Designing a minibinder against an ATP synthase delta/epsilon domain

A phenylalanine on one of the target's strands stands out at this site, with leucines and an isoleucine nearby and several glutamates around them. The target is an ATP synthase F1 complex delta/epsilon subunit N-terminal domain-containing protein from Eubacteriales, and the binder is a 71-residue miniprotein. All structures and binding outcomes here come from computation, not from experiment.

The target sequence is: MGEIKASVLGFKEGLQAFEHVELVRIVSDKYNLLILKDYMPVLGEIHGKVEIVLEDGDRTETYEEIDGFFIHRNNEFELLITEDDYVE

The starting binder is: QNIIVYAEVEENESKEKVEEFKKEMKKLKERATKKILEKYGGDNEFVKSFIKKLLDMKPEESQISLDDSDQ

Predicted structure:
């Protein structure tokens, strides 16, 4: 099972928490980032898409066309969406 | 440009590059804090925790480089 915990705060759906995340994929205009288990600490700004992949790849939660900020440290990924109503 | 990988700074970075990295990190933290508070306010428990974690993410290089005895 995945060992990453992910939390996403969005304006429309509020706080969503995911357990046993296999990976987080960030597809931004300026970079792509793949966060796997034990990835180094990182923080950043995202404009684009975030995919949270769960259950051995059987389920993906996708946040498309968002603006936000994220933190990953110690297998905890947190995303705070600041703009998603405009791009959805 | 909009992503900061702070764990990479501790290697053989000059003090000048470390200070530039800290400056960019501070700018990102200030921008994020402002936008997040404008959008959600300061009463949200997740927002408060996120901002605290954001501010607590210091360049580990200054502390790790003191522990860099093998270099």
């Amino acid at each position: 099972m995945g060992e990453i915990k992910a939390s996403v705060l969005g304006f429309k759906e509020g706080l969503q928490a995911f357990e046993h995340v296999e990976l987080v994929r960030i597809v931004s205009d300026k970079y792509n980032l793949l966060i796997l288990k034990d990835y180094m600490p990182v923080l950043g700004e995202i404009h684009g898409k975030v995919e949270i992949v769960l259950e051995d790849g059987d389920r993906t939660e996708t946040y498309e066309e968002i603006d936000g900020f994220f933190i990953h440290r110690n297998n905890e990924f947190e995303l705070l969406i600041t703009e998603d109503d405009y791009v959805e | 440009q909009n992503i900061i990988v702070y764990a990479e700074v501790e290697e053989n970075e000059s003090k000048e590059k470390v200070e530039e990295f800290k400056k960019e990190m501070k700018k990102l933290k200030e921008r994020a804090t402002k936008k997040i508070l404008e959008k959600y306010g300061g009463d949200n428990e997740f927002v408060k925790s996120f901002i605290k974690k954001l501010l607590d993410m210091k360049p580990e290089e200054s502390q790790i480089s003191l522990d860099d005895s093998d270099q």

That phenylalanine is target F69. At the start, the binder's second helix lies across it with L28, A32, K35 and I36, while the third helix brings F46, F50 and L54 against the neighboring surface. Each round makes an edit to the template, meaning the best design so far, and compares the result with it. Edits always refer to binder positions.

What does E38K, in the second helix, do? It is predicted to be harmless. Neither the glutamate nor the lysine keeps in contact with the target, so the reversed charge probably has no partner to attract or repel. The template stays as it is.

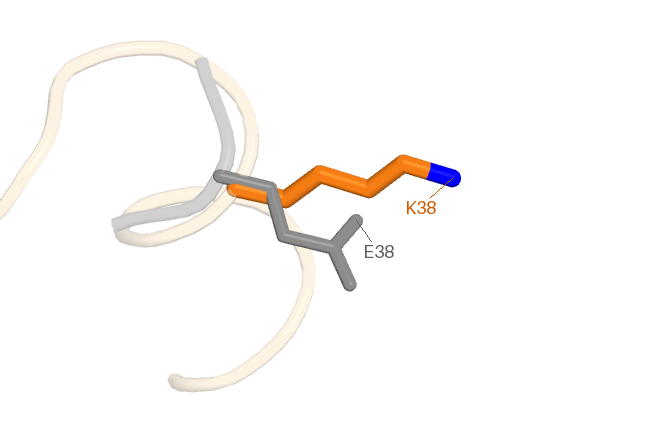
E38K is shown with the old side chain in gray and the new one in orange; target residues, blue in these close-ups, are too distant to appear here. Here and below, any dashes link polar atoms that lie close in one sampled model; some don't hold up in repeat predictions, and the text doesn't count them.

How does E13Q, in a loop, fare? The predicted effect is neutral. The edit removes a negative charge while keeping the side chain's size, at a position that has no lasting hold on the target before or after. It is not kept.

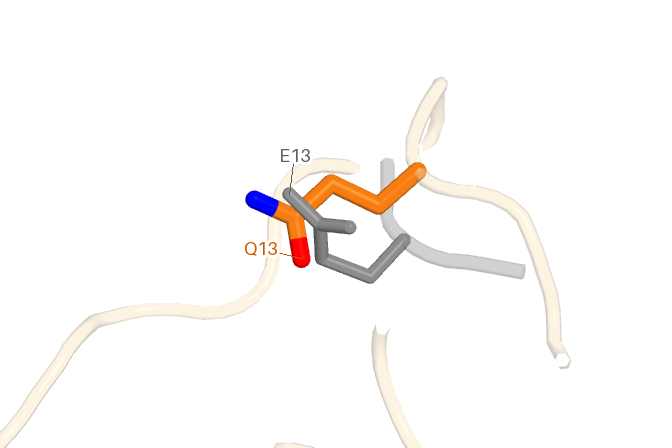
E13Q is shown with the old binder laid onto the new pose and no target residue in range.

What comes of E24L, in the second helix? The design is about as likely to bind as the template, by the model. Neither side chain engages the target. Elsewhere, binder R31 settles against target E45, while binder K35 loses its salt bridge to that glutamate and binder I3 leaves target Y31. The starting design remains the template.

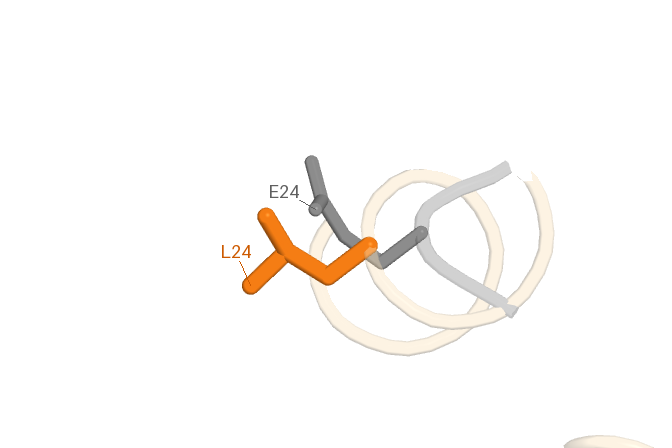
E24L is shown with no target residue near enough to draw.

What about E60K, in the loop after the third helix? This edit is predicted to be harmless. Position 60 forms no stable interaction with the target with either charge, which likely explains the indifference. The edit is set aside.

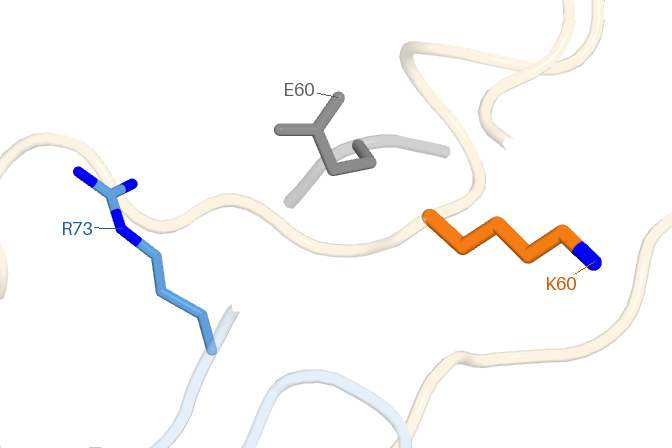
E60K is shown with target R73.

How does I36K, in the second helix, change things? The predicted effect is strongly negative. The isoleucine rests against target F69 and L80, whereas the lysine only grazes L80. Binder F46 also loses L80, and binder K35 loses its salt bridge with target E45. A branched hydrocarbon suits this greasy surface, and a lysine would be costly to bury there without an acidic partner, which is the likely reason for the drop. The template keeps I36.

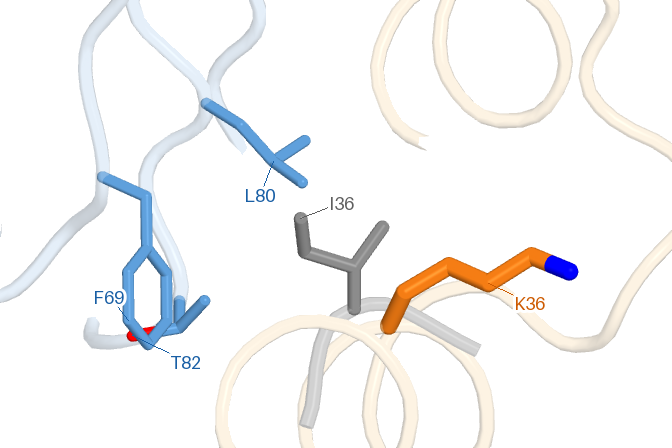
I36K is shown with target F69, L80 and T82.

What happens with I4V, in the first strand? The predicted effect is neutral. The isoleucine only brushes target V42, L43 and G44, and the valine, one carbon smaller, only brushes L43. There seems to be little contact to lose, and the template is unchanged.

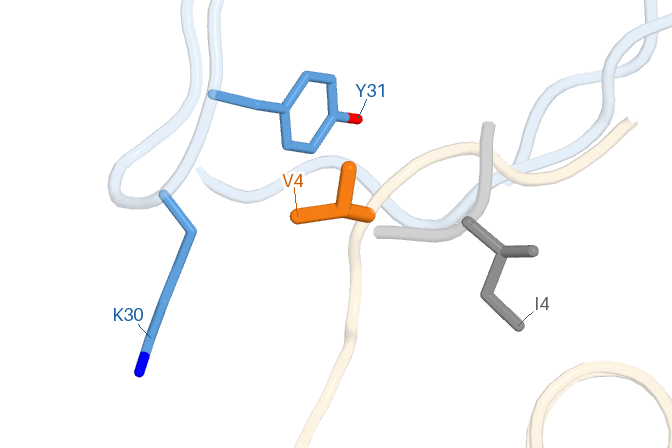
I4V is shown with target K30 and Y31, the old binder laid onto the new pose.

What does F50Y, in the third helix, do? It makes the design less likely to bind, by the model. The phenylalanine nestles among target F69, F70, I71, E78 and L80. The tyrosine keeps these neighbors and adds hydrogen bonding to the backbone of F69 and F70, so the contacts alone do not explain the loss. One possibility is that burying a hydroxyl in this largely nonpolar spot costs more than its bonds repay. F50 stays.

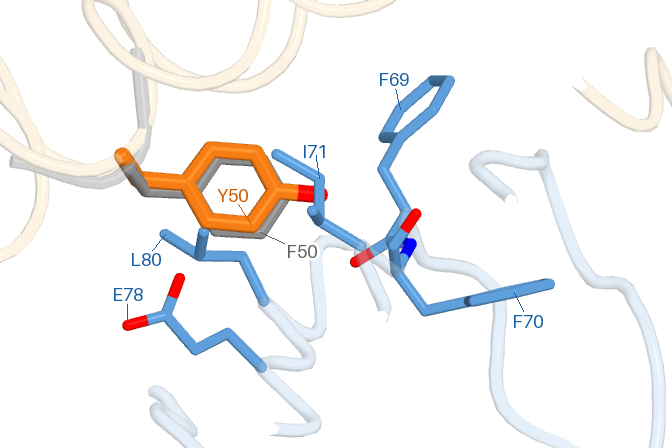
F50Y is shown with target F69, F70, I71, E78 and L80.

How does E60Y, back in the loop after the third helix, compare? It is predicted to be harmless. The aromatic ring finds no regular partner on the target, just as the glutamate and lysine find none. Position 60 appears to tolerate very different chemistry, and the template retains its glutamate.

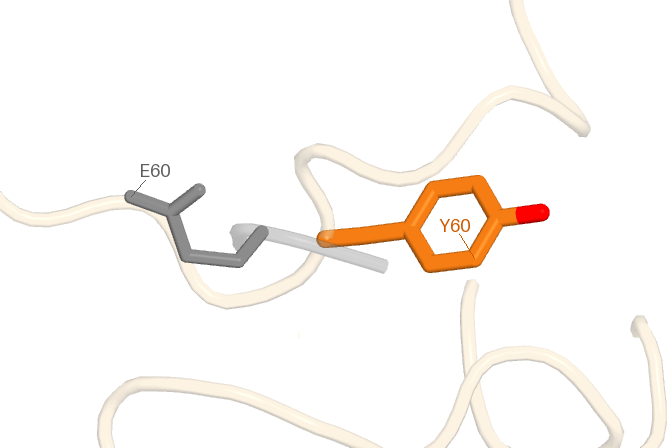
E60Y is shown with the old binder laid onto the new pose and no target residue close by.

What follows from I3W, in the first strand? The design is no more or less likely to bind, by the model. The isoleucine leans on target Y31. The larger tryptophan also reaches K30, E45 and H47, and its backbone hydrogen-bonds to that of E45. Binder I4 gains contact with target V42, while binder K53 loses its salt bridge to target E76. A wider footprint does not by itself improve the prediction, and the edit is not adopted.

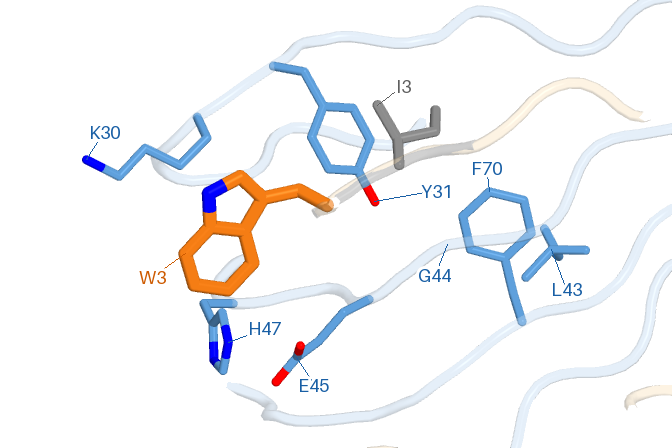
I3W is shown with target K30, Y31, L43, G44, E45, H47 and F70.

What is the effect of M57F, just past the third helix? It is predicted to be harmless. The methionine covers target P41, V42 and L43, and the phenylalanine covers the same patch while extending to I71. Elsewhere, the salt bridge from binder K39 to target E83 disappears. This nonpolar patch seems to accept either a flexible chain or a ring. The template keeps M57.

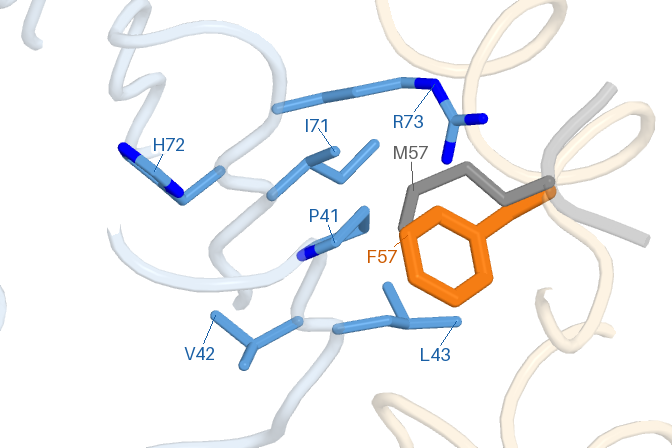
M57F is shown with target P41, V42, L43, I71, H72 and R73.

What does V5S, in the first strand, bring? The design is far more likely to bind, by the model. The valine only skims target V42 and the serine only skims M40, so the residue's own contacts do not account for the gain. The pose shifts, however, and Q63 in the binder's second strand now hydrogen-bonds to target Y39 and lies against Y39 and M40. Salt bridges from binder K39 to target E83 and from binder K53 to target E76 are lost, as is the close fit of K53 against target E78. Serine is smaller, more polar and less strand-favoring than valine, and it may act indirectly by letting the binder's strands settle differently. V5S enters the template.

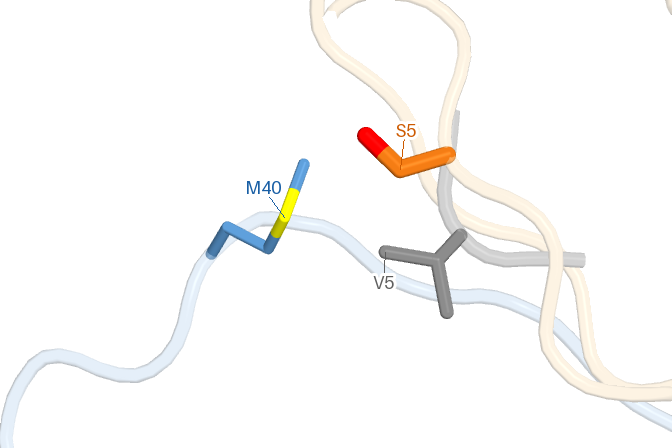
V5S is shown with target M40, the old binder laid onto the new pose.

How does Y40L, in the second helix, fare? The predicted effect is neutral. The tyrosine hydrogen-bonds to the backbone of target L9, F11 and I81 and spreads over L9, G10, F11, L80 and I81. The leucine retains only nonpolar contact with F11 and L80. Binder K35 trades its salt bridge to target E45 for contact with T82, binder V47 reaches target L80, and binder K39 leaves target F11. The tyrosine's hydrogen bonds appear dispensable, at least with a hydrophobic replacement. The edit is not kept.

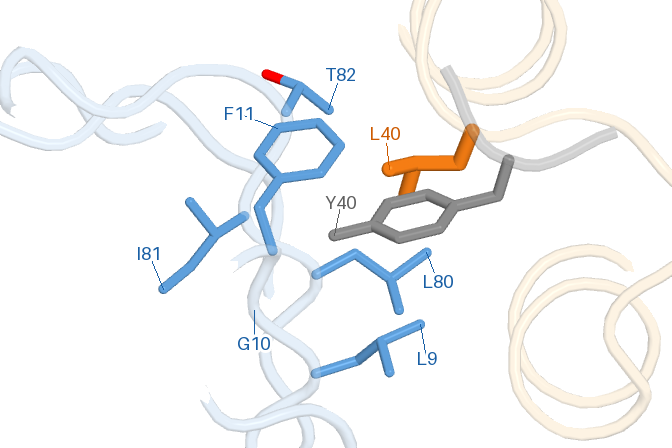
Y40L is shown with target L9, G10, F11, L80, I81 and T82.

What happens with F50R, in the third helix? It is predicted to be very harmful. The arginine forms a salt bridge with target E78 and still meets L80, but it gives up the ring's contacts with F69, F70 and I71. Binder Y40 loses target L80 and binder F46 loses target S7 and E78, although binder K53 regains target E76 and E78. Together with F50Y, this suggests that the pocket prefers a wholly nonpolar side chain, even over a polar one that finds partners. The template keeps F50.

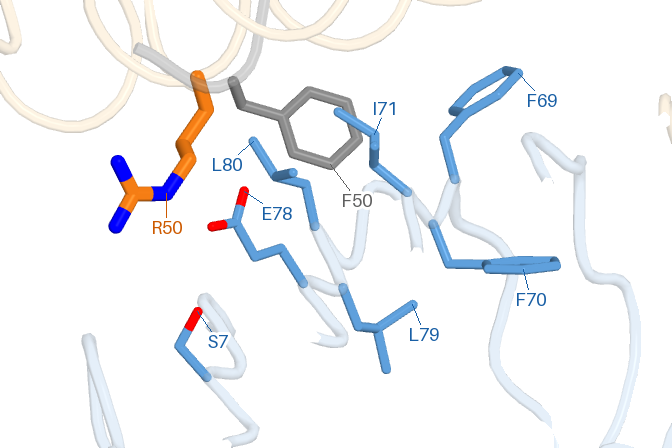
F50R is shown with target S7, F69, F70, I71, E78, L79 and L80.

What does E24L do on the template carrying V5S? The predicted effect is positive. Position 24 still stays clear of the target. Elsewhere, binder R31 comes against target F69, and in the binder's tail D68 forms a salt bridge with target K30 while S69 hydrogen-bonds to target D29. Binder K35 loses its bridge to target E45, and binder Y40 loses contact with target G10 and its hydrogen bond to the F11 backbone. Since the same edit is neutral on the starting design, its benefit seems to depend on V5S. Leucine may steady the binder in its shifted pose, though the contacts do not establish this. E24L joins the template.

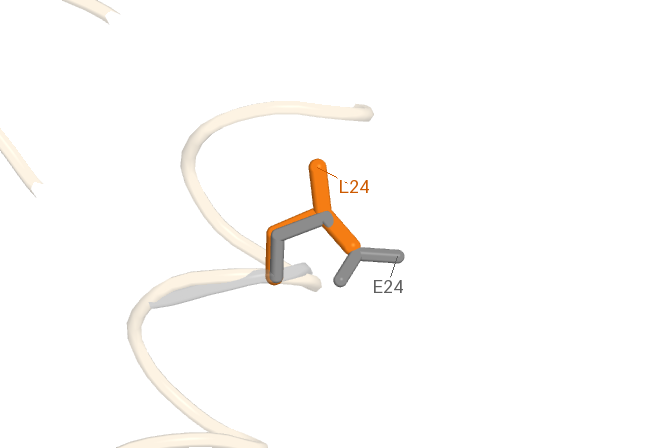
E24L is shown on the V5S template, with no target residue within drawing distance.

What about K29Q, in the second helix? It is predicted to be harmless. Lysine and glutamine each make only glancing contact with target L43, so the positive charge seems to contribute little. Elsewhere, binder D70 comes near another aspartate, a pairing of like charges. The template is unchanged.

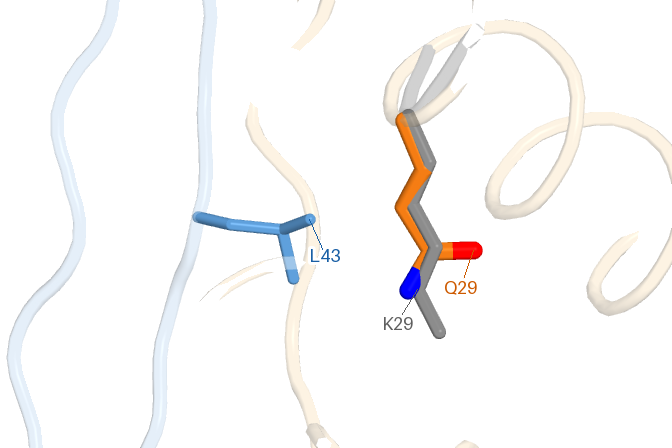
K29Q is shown with target L43.

How does L28I, in the second helix, turn out? The design is about as likely to bind as the template, by the model. The leucine spans target L43, G44 and F69, while the isoleucine, which branches closer to the backbone, holds only L43. Binder N2 gains a hydrogen bond to the backbone of target K30. Binder S65 gains one to target Y31 but loses its backbone bond with E45 and its contact with F70. These changes may offset one another, and L28 stays.

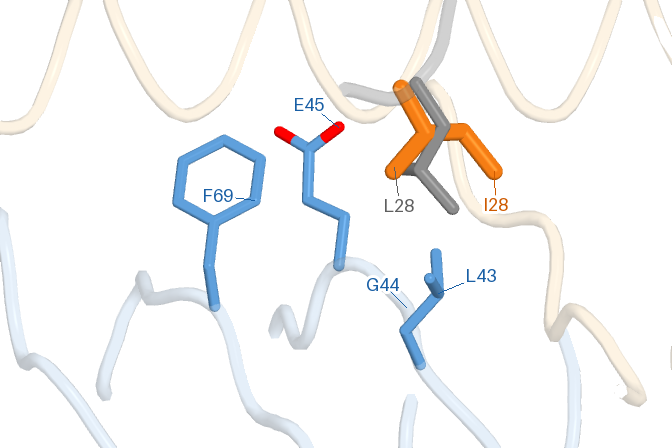
L28I is shown with target L43, G44, E45 and F69.

The best design overall is V5S/E24L. It is far more likely to bind than the starting design, by the model, and its interface is predicted with confidence.

Its sequence is: QNIISYAEVEENESKEKVEEFKKLMKKLKERATKKILEKYGGDNEFVKSFIKKLLDMKPEESQISLDDSDQ

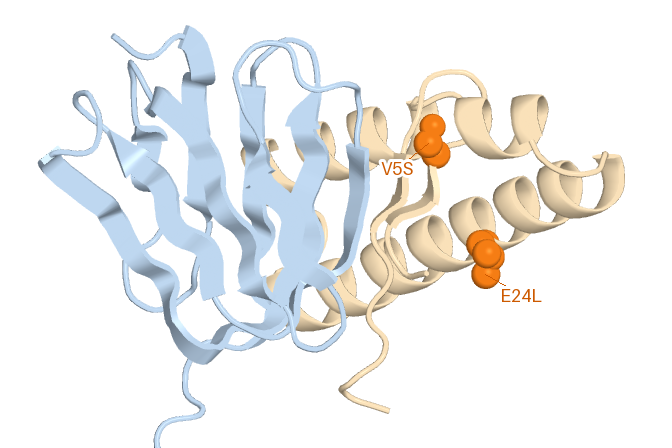
The final complex is shown with the target in pale blue, the binder in pale orange and the side chains changed by V5S/E24L as orange spheres.

The predictions favor a binder that covers the target's hydrophobic surface around F69, I71 and L80 with nonpolar side chains. The clearest needs are an aliphatic residue such as isoleucine at binder position 36 and a phenylalanine at 50. Binder A32, F46 and L54 extend this core, though no round tests them. Hydrophobic alternatives are tolerated at position 28 (leucine or isoleucine), 40 (tyrosine or leucine) and 57 (methionine or phenylalanine).

Beside this core, the favored design runs binder Q63 to S65 along the target, with backbone hydrogen bonds to P41, L43 and E45, and its polar tail meets target D29 and K30. The predictions favor serine at binder position 5 and, with it, leucine at 24, both apparently acting indirectly. Salt bridges at the rim come and go without tracking the outcome, and the edits at 13, 38 and 60 make no predicted difference. What the predictions disfavor is polarity in the core: lysine at 36, arginine at 50, or even the hydroxyl of a tyrosine at 50.